# Minibinder substitutions at the surface of a DUF985 protein

The target is a DUF985 domain-containing protein from Actinomycetota.

Target sequence: MIEKEKTAEEISELLGLEPLPFEGGMWTQTLKDANSTAIYYLLSENDFSAMHKLESDEVYHYYAGAPAQMLLLSPDGGIDQPVLGSDLDSGQRPQVIVESGVWQGSSTMGKWTLLGTTMSPPYSQDFFKLGDREELVKGWPDADKKIQELTREDISG

Starting minibinder: NEELKQELRDLMRNNDFSERHVEAYMKFLEIQGIDSPEAIRRFIPQVKELISLMKKYRGEENQ

This is the structural model for those sequences.
């Protein structure tokens, strides 16, 4: 049992995580084969996962830490804000599926959140688009404030 | 091919990425298979576009 709470930096060092430029957060790939990719992904209070879109389904798996607030913007105009976490009674869920083509962004609700993600088909750089704030606000005006919070481009490690 | 990798590193350095982030991104691209001269040459315009998008909102976080 861990007697002291680890910092985001200590977790990154133990798991060999590296900064993820443009999107943000800390990551490492744990699996890549013909069918899927898997990663560790760490969000800290000094960073966020910038709004982006992937042309493959991505499943988020909560592992530890504070919950993470997500923003999902669907092509049909839908806005969803699921919370990755373990408090089922409050509506948090440890698994969230982001379908291909959905704009997504997230941030920790505390000091850090440790996640895994899996993608099938496997990640390809051709799948990735970084969100443009003005275009996203135009498409989803009711999420204006959250979009602005998740489109800042400062990737500090 | 080393010239193209250096061009990509310089592109990022000239746009305020730290050395840590520059090298993390070079490693990321290698993991994605973007490590031959032809692949890097094709990808440099995408990096410029990503950087342009980041810089577009750089002074707006206090709005």
């Amino acid at each position: 049992m861990i007697e002291k709470e680890k910092t985001a930096e200590e977790i990154s060092e133990l798991l060999g995580l590296e900064p993820l430029p443009f999107e943000g957060g800390m990551w490492t790939q744990t699996l890549k084969d013909a069918n899927s990719t898997a990663i560790y992904y760490l969000l800290s209070e000094n960073d966020f996962s910038a709004m982006h879109k992937l042309e493959s389904d991505e499943v988020y798996h909560y592992y530890a830490g504070a919950p993470a607030q997500m923003l999902l913007l669907s092509p049909d105009g839908g806005i969803d804000q699921p919370v990755l976490g373990s408090d089922l009674d409050s509506g948090q869920r440890p698994q969230v599926i982001v379908e291909s083509g959905v704009w997504q962004g997230s941030s920790t609700m505390g000091k850090w959140t440790l996640l895994g993600t899996t993608m099938s088909p496997p990640y390809s750089q051709d799948f990735f688009k970084l969100g443009d704030r003005e275009e996203l606000v135009k498409g989803w005006p009711d999420a204006d404030k959250k979009i602005q919070e998740l489109t800042r481009e400062d990737i500090s490690g | 091919n080393e010239e193209l990798k250096q061009e990509l590193r310089d592109l990022m350095r000239n746009n305020d990425f730290s050395e840590r982030h520059v090298e993390a991104y070079m490693k990321f691209l290698e993991i994605q298979g973007i490590d031959s001269p032809e692949a890097i040459r094709r990808f440099i315009p995408q990096v410029k576009e990503l950087i342009s998008l980041m810089k577009k909102y750089r002074g707006e976080e206090n709005q």

All structures and binding outcomes here are computed predictions, and none comes from an experiment.

## The binder's second and third helices

Round 1 tests p.Arg20Met + p.Leu53Ala against the starting design, which serves as the first reference. Binder Arg20, in helix 2, rests on target Pro19, while Leu53, in helix 3, lies against target Leu130 and Asp132. The pair is predicted to be severely damaging. No reliable complex emerges. Alanine may leave target Leu130 poorly covered, but the two substitutions cannot be judged separately.

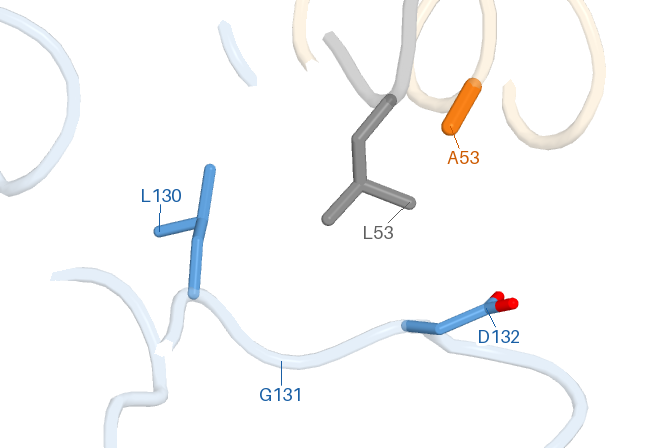
The p.Leu53Ala variant is laid onto the reference pose, with the old side chain in gray, the new one in orange, and target Leu130, Gly131 and Asp132 in blue. These views use one predicted model apiece and draw its polar contacts as dashes; a bond that most other predictions lack is treated as absent in the text.

Round 2 makes p.Tyr25Ile + p.Lys27Tyr in helix 2. Binder Tyr25 sits against target Pro21 and Phe22, and Lys27 forms a salt bridge with target Glu18. The variant scores far below the reference, and its placement is uncertain. Aromatic rings fit well against proline and phenylalanine, so losing the ring at position 25 may matter, as may losing the charge pair.

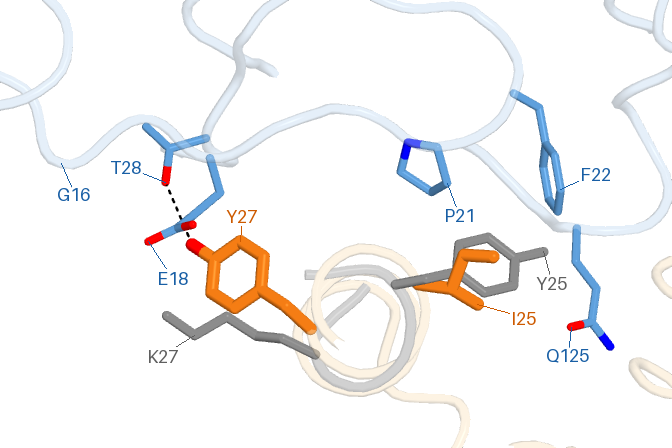
The substitutions p.Tyr25Ile + p.Lys27Tyr appear with target Glu18, Pro21 and Phe22.

Round 3 combines p.His21Met + p.Leu53Tyr. Binder His21, in helix 2, touches target Pro19, and Leu53 meets target Leu130 and Asp132. This design is predicted to bind more tightly and becomes the reference.

The binder shifts, bringing its Met21 against target Pro21, Phe22, Ser156 and Gly157. Binder Tyr53 covers target Leu130, Gly131, Asp132 and Ile155 and hydrogen-bonds to the target backbone at Gly131 and Arg152. Binder Phe17 and Ser18 pick up target Ser156, while binder Arg20 and Ala24 leave target Pro19 and the salt bridge to target Glu18 opens. Engaging the target's C-terminal loop probably outweighs these losses, and both new residues take part.

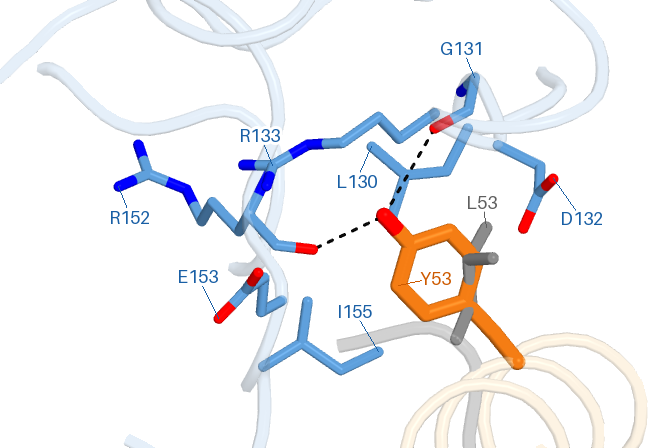
Target Leu130, Gly131, Asp132, Arg152 and Ile155 are drawn around p.Leu53Tyr.

Round 4 introduces p.Met21Thr + p.Gln32Ile in helix 2. Binder Met21 spans target Pro21, Phe22, Ser156 and Gly157, and Gln32 touches target Tyr123. The change is expected to hurt greatly. There is no dependable pose to inspect, but both new residues are β-branched, which can strain a helix, and threonine lacks methionine's reach.

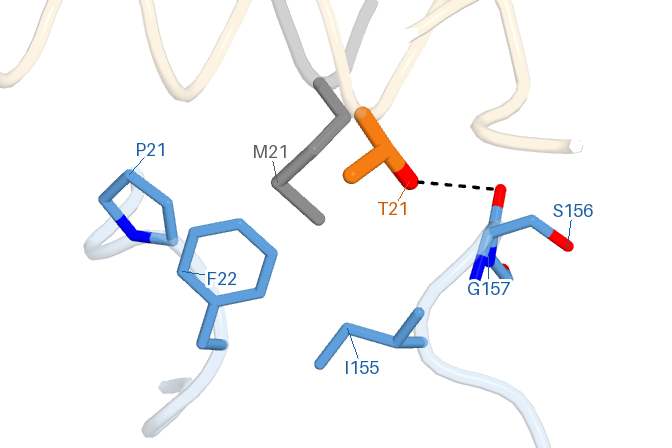
The site of p.Met21Thr is shown with target Pro21, Phe22 and Ile155 to Gly157.

Round 5 makes p.Glu61Arg near the end of helix 3, where the glutamate has no lasting contact with the target. The substitution is predicted to be advantageous and is carried forward. Arginine finds no steady partner in this model either, although binder Lys56 gains a salt bridge to target Glu134. A more positive helix end may suit this acidic part of the target, but no direct contact explains the gain.

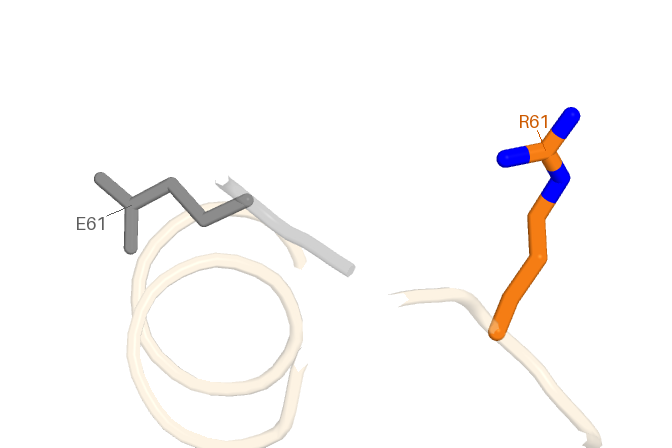
The old binder is laid onto the new pose at p.Glu61Arg, with no target residue near enough to draw.

## The target surface around Leu130 and Asp132

Round 6 tests p.Ile31Val + p.Tyr53Lys. Binder Ile31, in helix 2, lies on target Trp27 and Gln29, and Tyr53 covers target Leu130, Gly131 and Asp132. The variant is predicted to bind much more weakly. Val31 keeps only target Trp27, and Lys53 offers just a hydrogen bond to the backbone of target Leu130. Reduced packing at either site could be responsible.

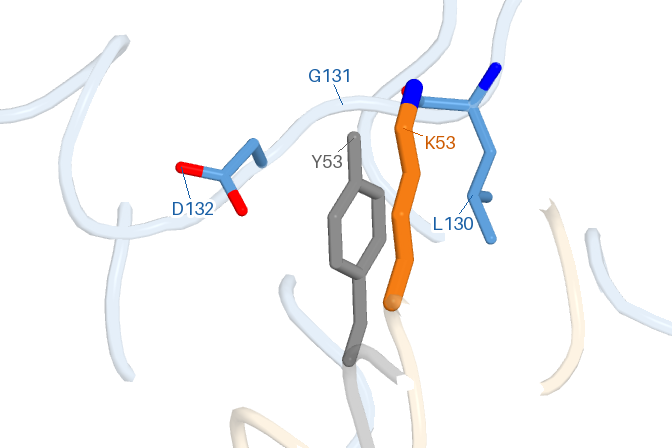
Target Leu130, Gly131 and Asp132 are shown beside p.Tyr53Lys.

Round 7 takes p.Tyr53Lys alone, replacing the ring that lies across target Leu130 to Asp132. It scores far below the reference, so this substitution is enough to account for the previous result. Lysine touches target Leu130 and bonds to its backbone but misses target Gly131 and Asp132. Binder Phe28 also loses target Pro21, and binder Leu50 loses target Ile155. Despite the nearby aspartate, the site seems to prefer a broad ring to a positive charge.

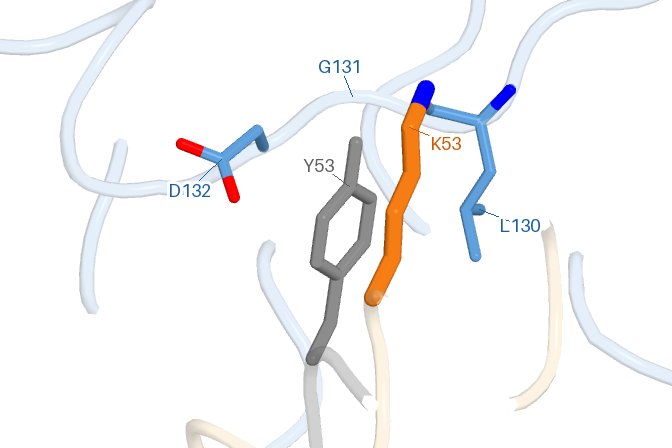
The single substitution p.Tyr53Lys appears with target Leu130, Gly131 and Asp132.

Round 8 pairs p.Tyr53Lys + p.Met54Leu. Next to the tyrosine's patch at target Leu130 to Asp132, binder Met54 runs along the target loop from Arg152 to Ile155. The combination is predicted to be highly damaging. Lys53 again reaches only target Leu130, while Leu54 meets target Phe22, Leu130 and Ile155. These nonpolar contacts apparently cannot replace the ring.

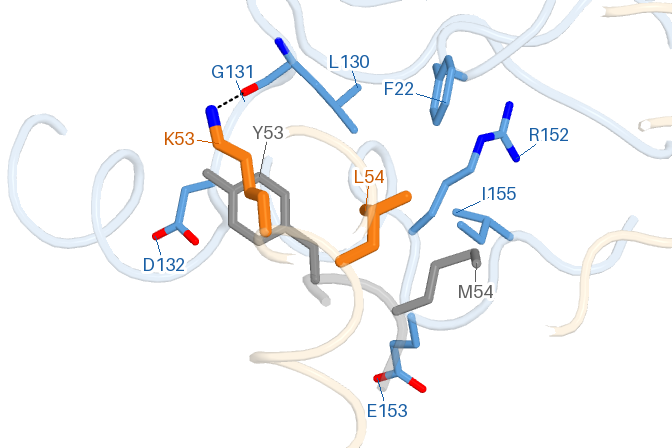
The pair p.Tyr53Lys + p.Met54Leu is drawn with target Phe22, Leu130, Asp132, Arg152 and Ile155.

Round 9 isolates p.Met54Leu, changing the side chain that lines target Arg152 to Ile155. It is predicted to be tolerated, with no clear gain, so the reference keeps methionine. Leucine touches target Ile155 and Ser156, and binder Leu50 loses target Leu130. A nonpolar residue of similar size seems adequate here, which points to the lysine as the problem in round 8.

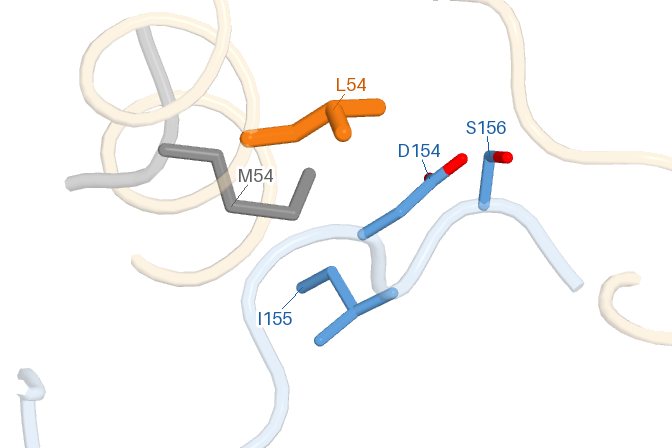
The old binder is laid onto the new pose at p.Met54Leu, beside target Asp154, Ile155 and Ser156.

Round 10 makes p.Phe17Met + p.Tyr53Phe. Phe17, in the binder loop before helix 2, touches target Ile155, and Tyr53 rests on target Leu130 to Asp132. Predicted binding is far weaker, and the binder has no well-defined placement. The tyrosine hydroxyl may matter, as the hydrogen bonds in round 3 suggest, but losing the ring at binder position 17 is also a possible cause.

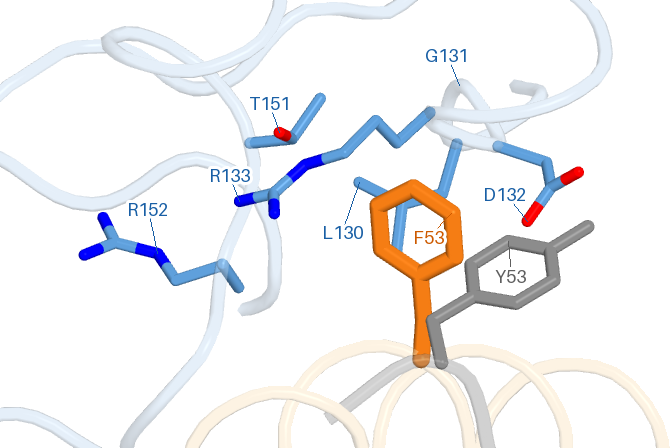
The p.Tyr53Phe variant is laid onto the reference pose near target Leu130 to Arg133, Thr151 and Arg152.

Round 11 tries p.Tyr53Glu + p.Tyr57His. Binder Tyr53 covers target Leu130 to Asp132. One turn along, Tyr57 leans on target Arg133 and hydrogen-bonds to target Asp132 and the backbone of target Glu134. The pair is expected to hurt.

Glu53 makes no lasting contact, and His57 keeps only the bond to target Asp132. Binder Lys56 loses its salt bridge to target Glu134, though binder Gln46 gains a hydrogen bond to target Asp126. The acidic surface may repel glutamate, and histidine may be too short to do all that tyrosine does.

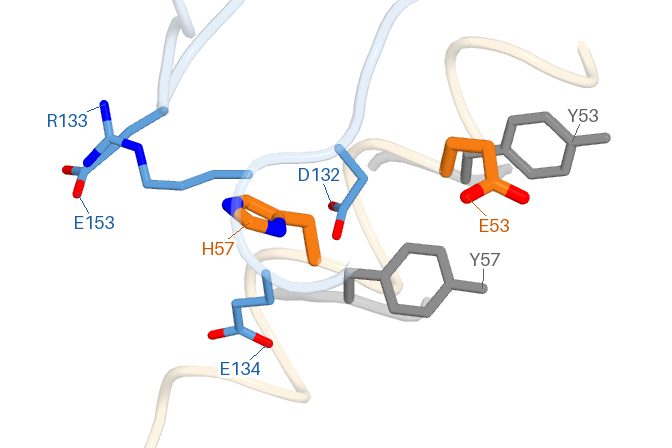
The old binder is laid onto the new pose at p.Tyr53Glu + p.Tyr57His, with target Asp132, Arg133, Glu134 and Glu153.

## The target surface around Pro19, Phe22 and Trp27

Round 12 introduces p.Tyr25Phe + p.Lys56Tyr. Binder Tyr25 lies on target Pro21 and Phe22 and hydrogen-bonds to the latter's backbone, while Lys56 pairs with target Asp132 and Glu134. The design scores far below the reference and yields no trustworthy complex. Each substitution removes a polar group with a target partner, so the missing hydroxyl, the missing charge or both could explain it.

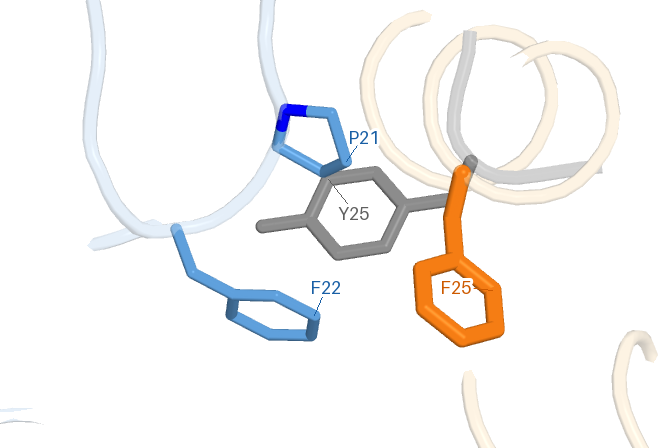
Target Pro21 and Phe22 are drawn next to p.Tyr25Phe.

Round 13 combines p.Phe17Met + p.Phe43Tyr. Binder Phe17 contacts target Ile155, and Phe43, in helix 3, meets target Phe22 and Gln125. Together they are predicted to be very damaging. Met17 settles on target Phe22, while Tyr43 retains only target Gln125. Either the altered loop contact or the added hydroxyl may disturb the fit.

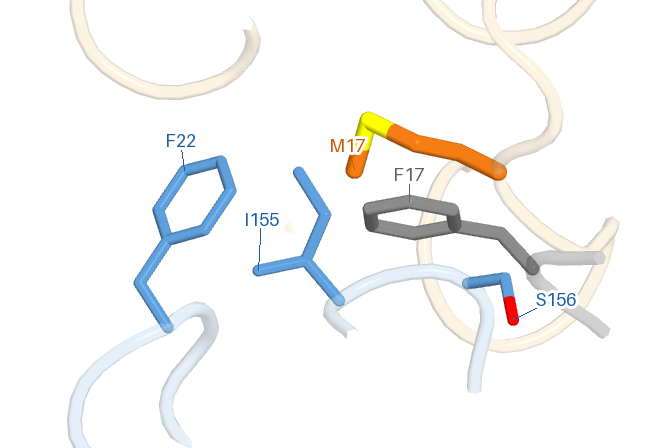
The site of p.Phe17Met appears with target Phe22, Ile155 and Ser156.

Round 14 tests p.Ile31Val + p.Pro45Lys. Binder Ile31 touches target Trp27 and Gln29, whereas Pro45, in helix 3, has no regular target partner. The pair is expected to help, and both substitutions enter the reference. Val31 keeps the same partners and Lys45 gains none, so contacts do not explain the result. Replacing proline may steady the helix, and lysine may complement the acidic target, but neither substitution is tested alone.

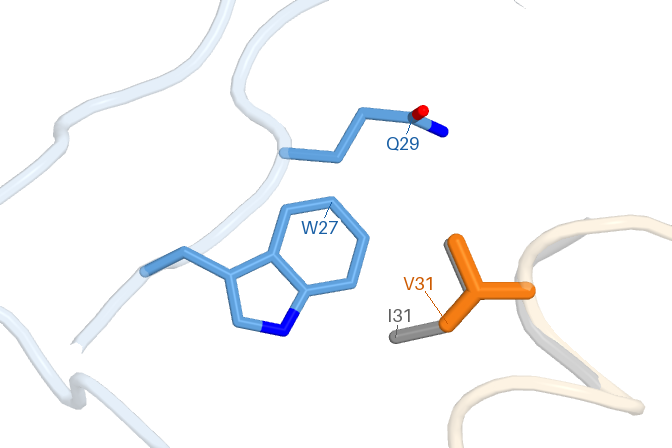
Target Trp27 and Gln29 are shown with p.Ile31Val.

Round 15 makes p.Arg20Ser + p.Glu60Met. In the current reference, binder Arg20 rests on target Pro19, and Glu60, late in helix 3, only grazes target Arg133. The variant scores about level with the reference and is not kept. Neither new residue holds a steady contact, suggesting that these peripheral interactions contribute little.

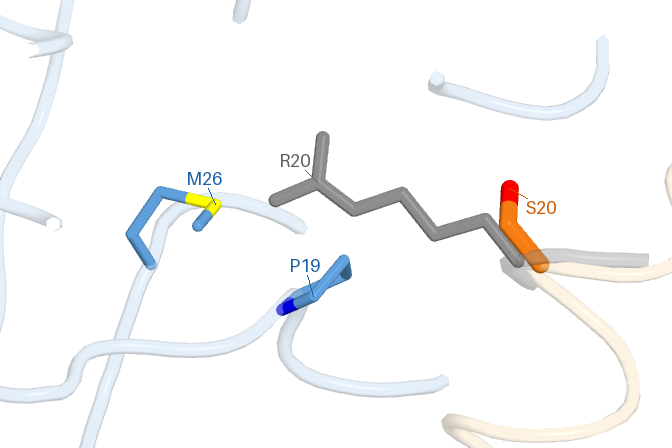
The substitution p.Arg20Ser is drawn near target Pro19 and Met26.

Round 16 examines p.Phe43Tyr alone, at the ring that meets target Phe22 and Gln125. The design is predicted to bind far more weakly. Tyr43 again keeps target Gln125 and loses target Phe22. Binder Met21 leaves target Pro19 and Ile155, while binder Phe17 and Ser18 gain contacts with target Ser156. The hydroxyl probably fits poorly in this nonpolar cluster, and it could account for round 13 without any effect from Met17.

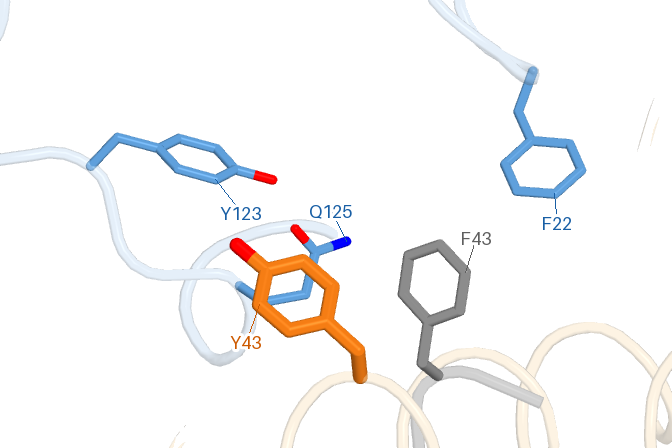
Target Phe22, Tyr123 and Gln125 appear around p.Phe43Tyr.

## The target's C-terminal loop and aromatic patch

Round 17 pairs p.Met54Leu + p.Arg61Glu. Binder Met54 lines target Arg152 to Ile155, and Arg61 now forms a salt bridge with target Glu153. The pair is predicted to be tolerated, leaving the reference unchanged. Leu54 keeps the loop contacts, Glu61 has no stable partner, and binder Leu50 and Tyr53 lose target Leu130. Undoing round 5 has no clear cost here, so the benefit of arginine may depend on the surrounding sequence.

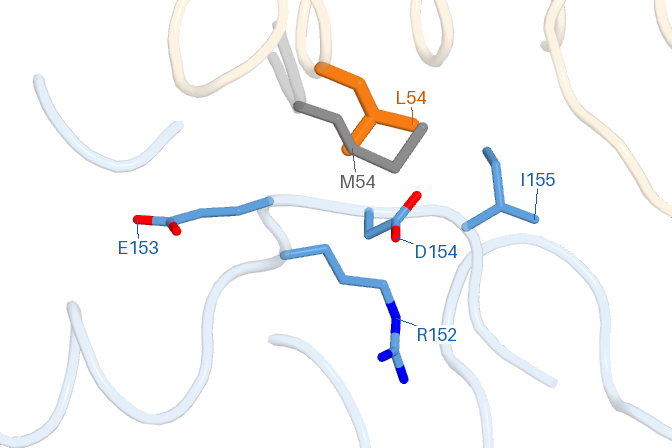
The site of p.Met54Leu is shown along target Arg152, Glu153, Asp154 and Ile155.

Round 18 tries p.Phe17Gln + p.Phe28Gly. Binder Phe17 touches target Ile155, and Phe28, in helix 2, nestles among target Leu20, Pro21, Trp27, Tyr123 and Gln125. The change is expected to hurt badly, and no convincing pose is found. Glycine likely empties the aromatic patch and loosens the helix, though the polar glutamine may contribute too.

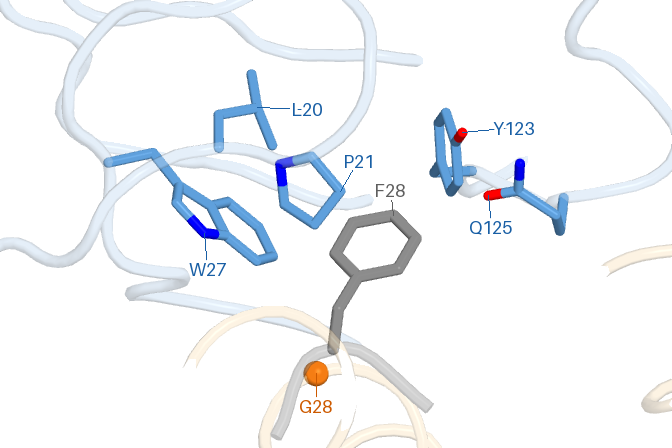
The p.Phe28Gly variant is laid onto the reference pose among target Leu20, Pro21, Trp27, Tyr123 and Gln125.

Round 19 introduces p.Gln6Arg + p.Glu60Ala. Binder Gln6, in helix 1, makes no persistent target contact, and Glu60 just brushes target Arg133. Predicted binding is essentially unchanged, and the reference stands. Arg6 finds no partner, while Ala60 skims target Arg133 and Glu153. Binder Arg58 loses its bonds to target Glu153 and Asp154, and binder Met21 loses target Ser156, which suggests some slack at this edge.

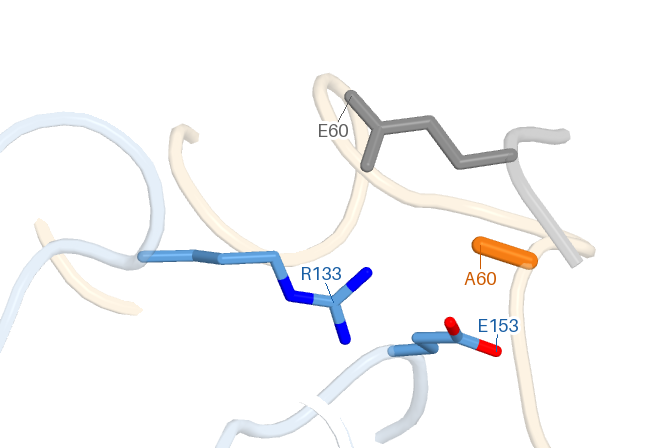
Target Arg133 and Glu153 are drawn beside p.Glu60Ala.

## The whole interface

The best design is the reference from round 14, carrying p.His21Met + p.Ile31Val + p.Pro45Lys + p.Leu53Tyr + p.Glu61Arg. It scores far above the starting design, and its interface is modelled with confidence.

Final sequence: NEELKQELRDLMRNNDFSERMVEAYMKFLEVQGIDSPEAIRRFIKQVKELISYMKKYRGERNQ

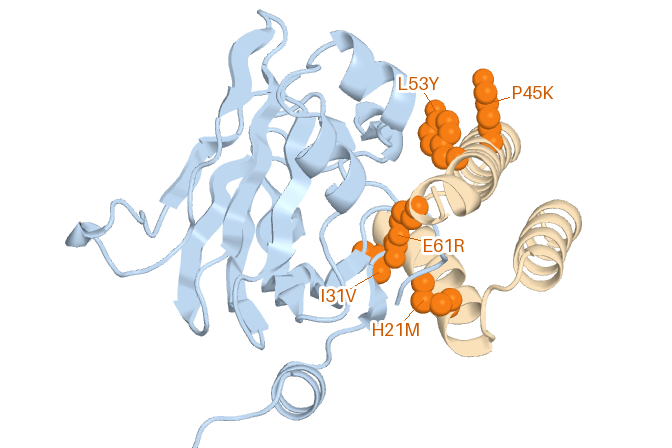
The final complex shows the target in pale blue and the binder in pale orange, with side chains that differ from the start as orange spheres.

The predictions favor a binder that surrounds target Pro21, Phe22 and Trp27 with aromatic and nonpolar side chains, while covering target Leu130 to Glu134 and the C-terminal loop. The clearest preferences are for tyrosine over lysine at binder position 53 and for phenylalanine over tyrosine at position 43, each shown by a single substitution. Paired substitutions give less direct support for a long, flexible Met21, rings at Phe17 and Phe28, hydrogen-bonding Tyr25 and Tyr57, and a positive Lys56 on the binder.

There is more freedom elsewhere in the binder. Position 54 accepts methionine or leucine, valine at 31 is favored together with lysine in place of Pro45, and arginine at 61 helps in one setting but seems dispensable in another. Positions 6, 20 and 60 can change with little predicted effect. The predictions argue against a charged residue at 53, a hydroxyl on the ring at 43 and, less directly, stripping away the other aromatic side chains that face the target.